# Reading a minibinder interface on a LytTR family regulator

The binder covers a patch of loops, strands and short helical stretches on a bacterial LytTR family transcriptional regulator. This surface is rich in arginine, with polar residues and some hydrophobic side chains in between. The structures and effects described here all come from computational prediction, and no binding has been measured.

Target sequence: MHSQYCTSGKIPGKVFIKDGERCWIVNPDEIFLLESERNYSRVYFQNNKPLVYKSLIAVEGRIDPSKFVRVNRRQIINLDFIKSTRMSPDSSMILILQNGATVEVSRRNVQRLKSVLSF

Starting binder, 90 residues: MSRRERFWRRLRRQFDLFENDPEARRRFYRLRRRVLRSPARTRRERRLRELFRESDAPNQFPDDFAYYLREGDEEVIDVFELFVRLLRRQ

The predicted pose of the binder on its target:
């Protein structure tokens, strides 16, 4: 199992992500999606999606809570990357991200998300 | 220390154990198997069984308790206490 061990993790305002032999120093504002994947969290930014051996709550602790919203059990999104929204017939909400990916907002989170988006 | 503060402290400890201690992870898998194969006799046992059906990954499993607590399901604090107690017996 790989550790997320990266010696340059002391740079303020940046997140260090190591996946295998690659290491990224990432501005958290560029991350658009965080997704749980078994014992890992997948971190999406630009054209990259490395896995980190951290839970979603652990990764969430390293990002700006005013810009990121947990939308369901498995996904946290960056509000700045929402392209559009629509409601599904069962009263859940579908977010369409800038890259075209869709994310379902669980029914319990819909009202909170609407409040954050000011509509 | 309040009930919620104790919950968050124990949750963080459980994350640390699952990340760093292979024996803790083995106990997780043994408990999960036992719970899924056994009838749930109480409401808390039923809830724990449901949580185990939703996740088989020890590194993420404590996150489910945090998630549901944030959604307003305060019963998960009691379910988490049951989980920790049962885990110690494995």
């Amino acid at each position: 199992m790989h550790s997320q061990y990266c010696t340059s993790g002391k740079i303020p305002g940046k997140v260090f992500i190591k996946d295998g032999e690659r290491c990224w120093i990432v501005n958290p504002d560029e991350i658009f999606l965080l997704e749980s994947e078994r014992n890992y969290s997948r971190v999406y930014f630009q054209n990259n999606k490395p896995l980190v051996y951290k839970s979603l709550i652990a990764v969430e602790g390293r990002i700006d809570p005013s810009k990121f919203v947990r939308v369901n059990r498995r996904q946290i999104i960056n509000l700045d990357f929402i392209k559009s929204t629509r409601m599904s017939p069962d009263s859940s909400m579908i977010l369409i991200l800038q890259n075209g990916a869709t994310v379902e907002v669980s029914r319990r989170n819909v009202q909170r998300l609407k409040s954050v988006l000011s509509f | 220390m309040s009930r919620r503060e104790r919950f968050w402290r124990r949750l963080r400890r459980q994350f640390d154990l699952f990340e760093n201690d292979p024996e803790a992870r083995r106990r997780f898998y043994r408990l999960r198997r036992r719970v899924l194969r056994s009838p749930a006799r109480t409401r808390r046992e039923r809830r724990l069984r449901e949580l185990f059906r939703e996740s088989d990954a020890p590194n993420q499993f404590p996150d489910d308790f945090a998630y549901y607590l944030r959604e307003g399901d305060e019963e998960v604090i009691d379910v988490f206490e049951l989980f920790v107690r049962l885990l110690r017996r494995q």

Each design makes one replacement in the parent, the best binder so far, and is compared with it. Replaced residues always belong to the binder.

## Methionine in place of Glu19

Glu19 lies in the binder's first helix. What does an uncharged, hydrophobic side chain do here?

Prediction: The design binds more weakly in the model, and the parent stays. Glutamate forms a salt bridge with the target's Lys54, whereas methionine rests against the target's Tyr53. Binder Asp63 also loses its hydrogen bond to the backbone of target Ile57. Position 19 may suit a polar side chain better.

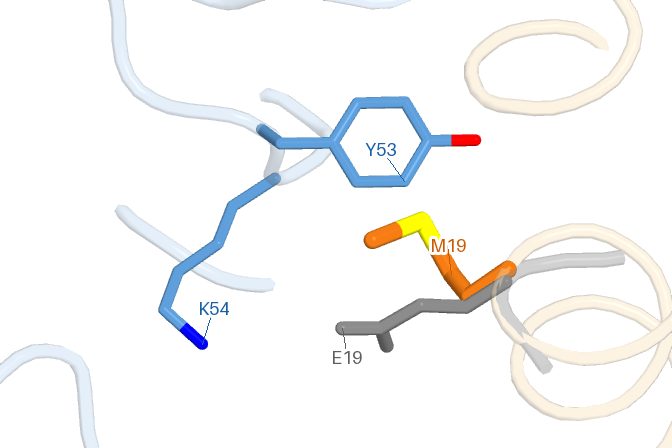
Methionine in place of Glu19 near target Tyr53 and Lys54, with the old side chain gray, the new one orange and target residues blue. In every panel, a dashed line is a polar contact in that particular model; a bond that most other predictions lack is treated as absent in the text.

## Lysine in place of Asp63

What follows from reversing this charge in the fourth helix?

Prediction: The modelled interface deteriorates severely, and lysine is dropped. Aspartate packs against the target's Ile57, hydrogen-bonds to its backbone and pairs with the target's Arg70. The lysine design has no reliable placement on the target, so its contacts cannot be read. A long, positive side chain is probably mismatched in both size and charge.

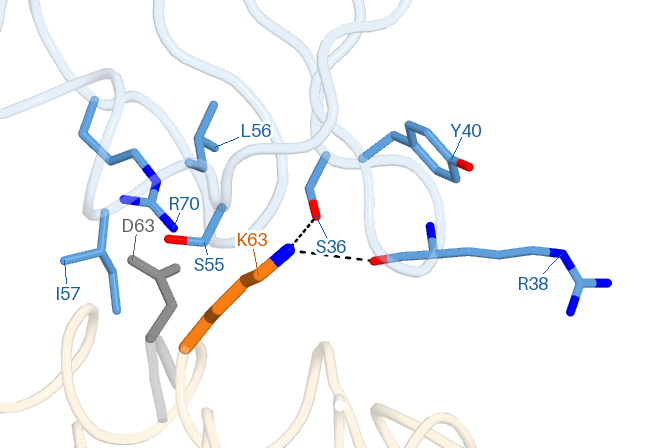
Lysine in place of Asp63, with target residues including Leu56, Ile57 and Arg70.

## Tyrosine in place of Glu71

How does an aromatic ring fare farther along the same helix?

Prediction: Predicted affinity is lower, so glutamate remains. It packs and forms a salt bridge with target Arg108 and hydrogen-bonds to target Asn109. Tyrosine instead meets the target's Arg70 and Arg112, hydrogen-bonding to the latter. These new partners apparently do not compensate for the old ones.

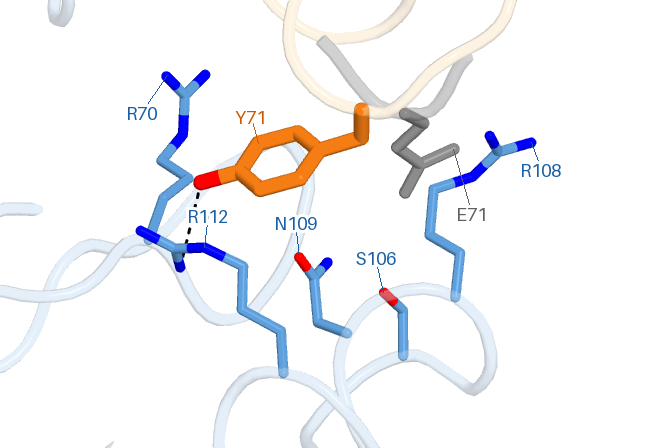
Tyrosine in place of Glu71, with target Arg70, Arg108, Asn109 and Arg112.

## Glutamine in place of Glu71

What if the shape stays and the charge goes?

Prediction: Expected affinity is about the same, and the parent is retained. Glutamine gives up the salt bridge but still lies against target Arg108 and hydrogen-bonds to target Asn109. Shape and polarity seem to matter more here than charge.

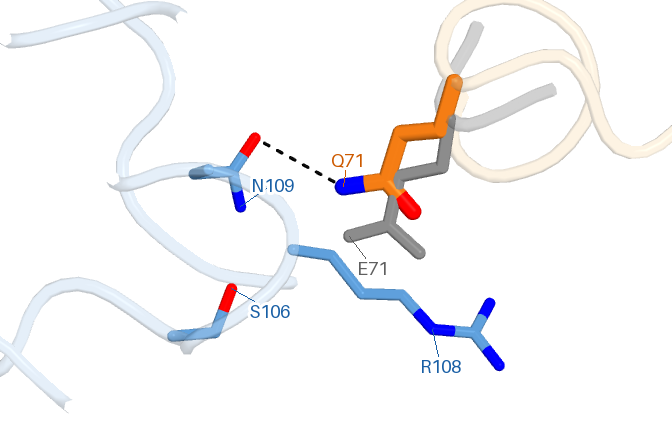
Glutamine in place of Glu71, with target Ser106, Arg108 and Asn109.

## Serine in place of Thr42

Does removing a methyl group from this binder loop matter?

Prediction: The modelled interface is essentially unchanged, and threonine stays. Neither side chain makes a lasting contact with the target, which probably explains the indifference.

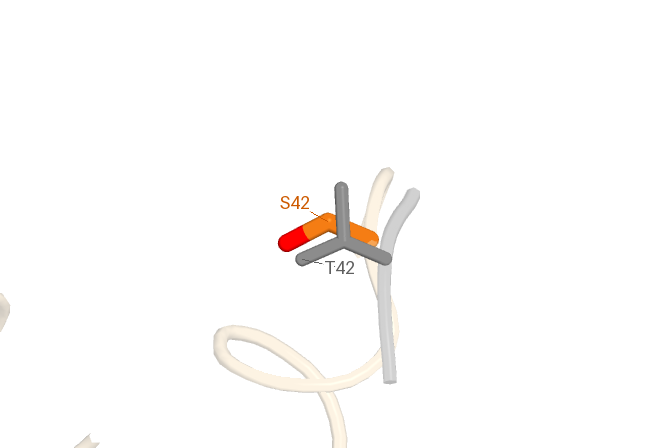
Serine in place of Thr42, with no target residue near enough to appear.

## Leucine in place of Phe15

What happens with a smaller hydrophobic residue in the first helix?

Prediction: This design is predicted to bind more tightly and becomes the parent. Phenylalanine packs against the target's Ser55 and Ile57, while leucine only grazes them, and binder Gln60 loses several contacts too. The contacts do not explain the gain, though a smaller side chain may be easier to accommodate.

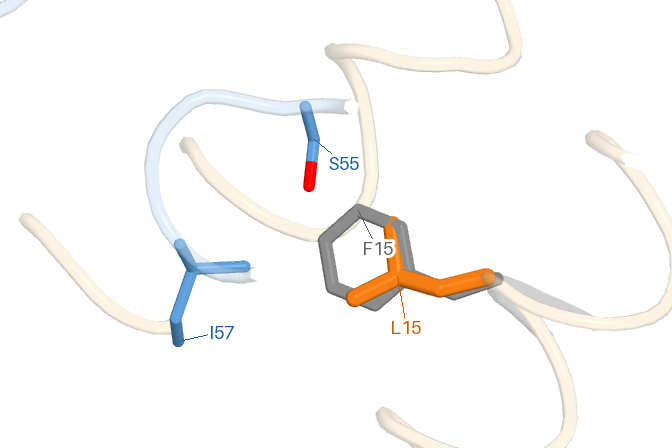
Leucine in place of Phe15, with target Ser55 and Ile57.

## Aspartate in place of Pro58

How does the loop before the fourth helix respond to exchanging proline for an acid?

Prediction: The replacement is predicted to destabilize the complex and is set aside. Proline just brushes target Asn39. Aspartate hydrogen-bonds to that residue through its backbone and also bonds to target Tyr53, but binder Glu19 loses its packing on Tyr53, and binder Tyr68 its packing on target Arg73. Proline's rigidity may be worth more than the added bonds.

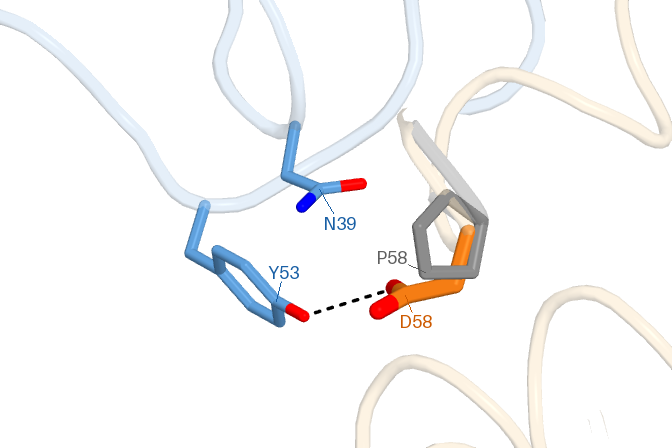
Aspartate in place of Pro58, with target Asn39 and Tyr53.

## Glutamate in place of Ala57

What does a longer, acidic side chain do one position earlier?

Prediction: Binding is expected to be weaker, so alanine stays. Both residues pack against the target's Arg38 and Asn39, and glutamate adds a salt bridge to the first and a hydrogen bond to the second. However, binder Asp56 loses its own bridge to Arg38, and binder Tyr68 no longer packs on target Arg73. The new acid may merely displace its neighbour.

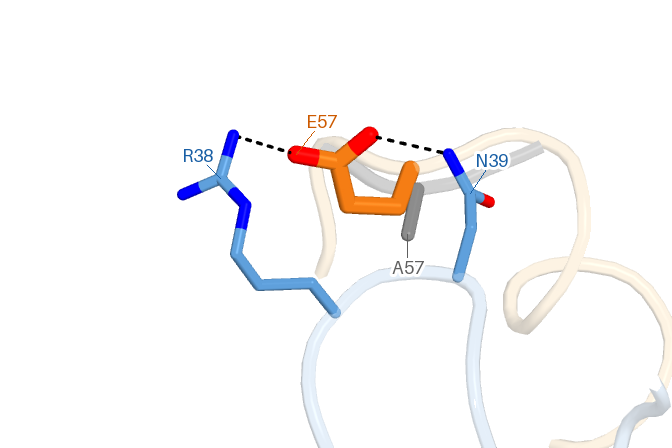
Glutamate in place of Ala57, with target Arg38 and Asn39.

## Asparagine in place of Asp63

How does a neutral residue of the same size compare?

Prediction: Predicted affinity falls, and the parent stands. Asparagine still packs against target Ile57, but the bond to its backbone disappears and the salt bridge with target Arg70 becomes a hydrogen bond. A carboxylate seems better able to serve both partners.

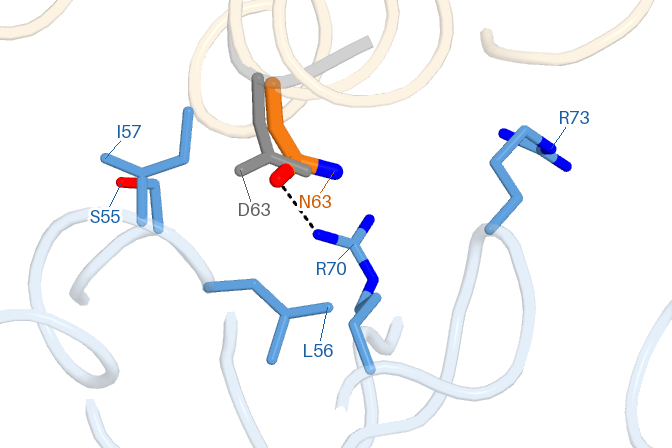
Asparagine in place of Asp63, with target residues including Ile57 and Arg70.

## Arginine in place of Glu19

What is the effect of a positive charge at this position?

Prediction: The design is predicted to bind about as tightly as the parent, which is kept. Both side chains lie against target Tyr53, but arginine puts a like charge beside target Lys54 where glutamate makes a salt bridge. That bridge thus looks dispensable, although new contacts from binder Gln60 may offset its loss.

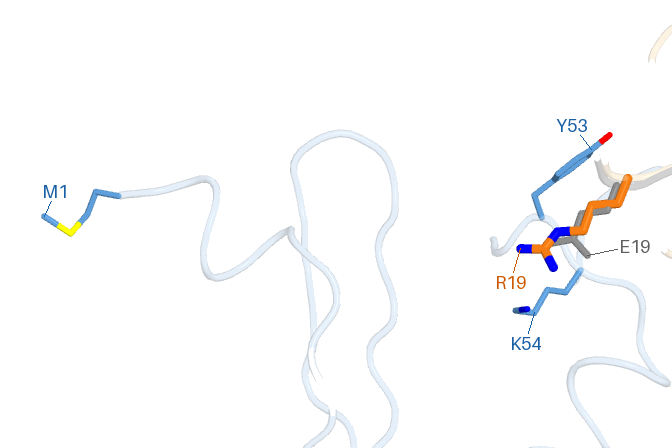
Arginine in place of Glu19, with target Met1, Tyr53 and Lys54.

## Leucine in place of Tyr68

What comes of removing this ring from the fourth helix?

Prediction: The complex is predicted to be about as stable, and tyrosine is retained. Its ring packs against target Arg73, while leucine finds no consistent partner. Binder Leu15 and Gln60 gain contacts, so the ring's contribution appears either small or replaceable.

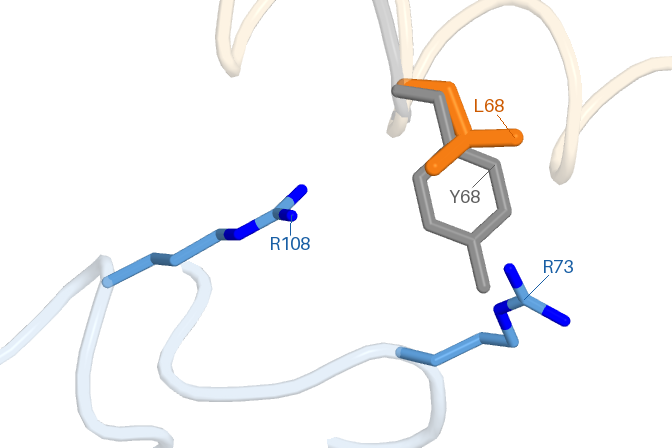
Leucine in place of Tyr68, with target Arg73 and Arg108.

## Leucine in place of Asn59

How does a hydrophobic side chain fare at the end of the loop?

Prediction: The modelled interface improves, and this design becomes the parent. Leucine gives up asparagine's hydrogen bond to the backbone of target Asn39, but keeps the bond made by its own backbone and the packing on target Asn39 and Tyr53. Binder Leu15 now settles against target Ser55 and Ile57, although some contacts with target Arg73 go. A nonpolar side chain plausibly suits the tyrosine ring better.

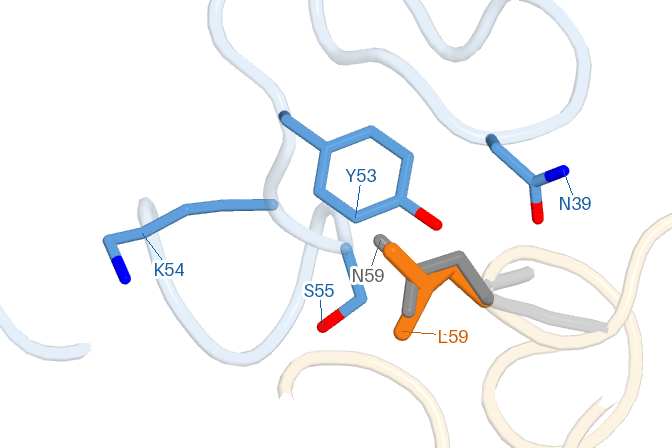
Leucine in place of Asn59, with target Asn39, Tyr53, Lys54 and Ser55.

## Glycine in place of Ala57

What if this loop position has no side chain?

Prediction: Glycine is predicted to destabilize the complex and is not carried forward. Alanine nestles against target Arg38 and Asn39, whereas glycine scarcely reaches Asn39. Salt bridges from binder Asp56 to target Arg38 and from binder Glu54 to target Arg73 also vanish. Given the glutamate result, a methyl group seems to supply packing without disturbing its neighbours.

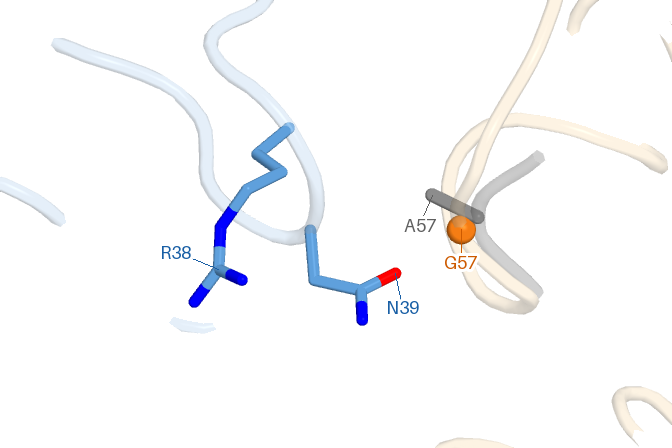
Glycine in place of Ala57, with target Arg38 and Asn39.

## Glycine in place of Ala66

How does the same replacement play out in the fourth helix?

Prediction: Computed affinity hardly moves, and alanine stays. Its contact with target Ile57 disappears with glycine, which suggests that this bit of packing contributes little.

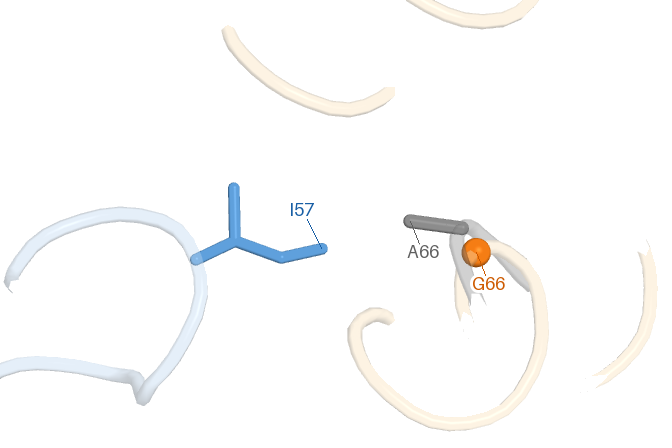
Glycine in place of Ala66, with target Ile57.

## Leucine in place of Tyr67

What happens when leucine takes over from the next residue in the helix?

Prediction: The design is predicted to bind far more weakly and is discarded. Tyrosine packs against the target's Arg70, Asn72 and Arg73 and hydrogen-bonds to its Ser106 and Asn109. Leucine keeps only the Arg73 contact. Both the broad ring and the hydroxyl probably matter, but this replacement cannot separate them.

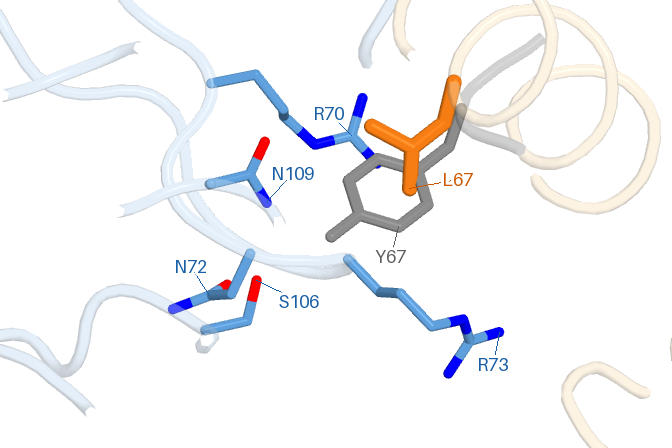
Leucine in place of Tyr67, with target Arg70, Asn72, Arg73, Ser106 and Asn109.

## Serine in place of Asp56

How does a small, neutral polar residue compare with this loop aspartate?

Prediction: The modelled interface holds steady, and the parent continues. A hydrogen bond to target Arg38 takes over from the salt bridge, so a polar partner appears to be enough.

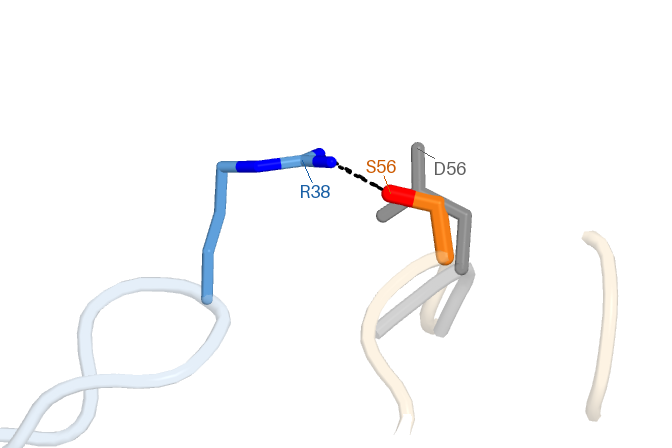
Serine in place of Asp56, with target Arg38.

## Leucine in place of Glu54

What does exchanging an acid for a hydrophobic residue do in the third helix?

Prediction: Predicted affinity is comparable, and glutamate is kept. Leucine loses the salt bridge with target Arg73 but preserves the packing against it and the binder backbone's hydrogen bond to target Arg74. Neither surviving contact needs a charge, which may explain the tolerance.

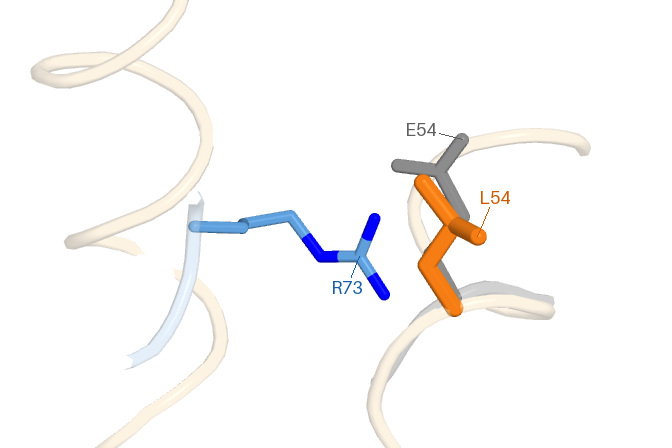
Leucine in place of Glu54, with target Arg73.

## Glutamate in place of Asp63

What if the charge stays and the side chain grows by one carbon?

Prediction: The modelled interface deteriorates sharply, so aspartate remains. Glutamate keeps the contacts with target Ile57 and Arg70, adds packing on target Ser55 and Leu56, and bonds to the Leu56 backbone. These contacts do not account for the loss; the extra length may crowd a site that fits aspartate closely.

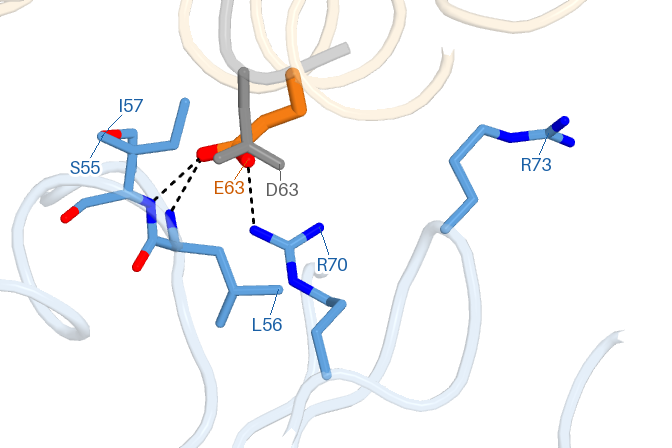
Glutamate in place of Asp63, with target Ser55, Leu56, Ile57 and Arg70.

## The resulting binder

The best design carries leucine in place of both Phe15 and Asn59. It is predicted to bind much more tightly than the starting binder, with a confidently modelled interface.

Final sequence: MSRRERFWRRLRRQLDLFENDPEARRRFYRLRRRVLRSPARTRRERRLRELFRESDAPLQFPDDFAYYLREGDEEVIDVFELFVRLLRRQ

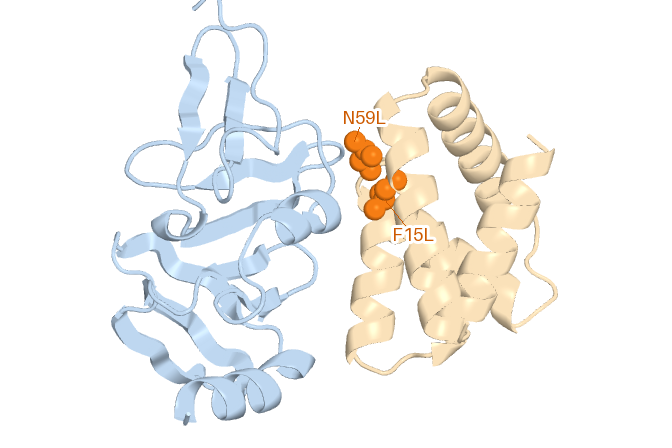
The final complex, with the target pale blue, the binder pale orange and the side chains that differ from the start as orange spheres.

## What this target wants from a binder

The predictions favor two anchors in the binder's fourth helix. Position 63 calls for aspartate, short and negative, between the target's Ile57 backbone and Arg70. Position 67 calls for tyrosine, spanning the target's Arg70, Asn72 and Arg73 and reaching its Ser106 and Asn109. Around these, the models prefer leucine at 15 beside target Ile57, leucine at 59 against target Tyr53, and alanine and proline at loop positions 57 and 58.

Binder positions 19, 56 and 71 accept other polar residues, while 42, 54, 66 and 68 tolerate the replacements tried. The predictions argue against lengthening, neutralizing or reversing Asp63, trading Tyr67 for leucine, putting glycine at 57, and placing methionine at 19 or tyrosine at 71. They also discourage acids at 57 and 58: even on this arginine-rich surface, fit appears to count for more than added negative charge.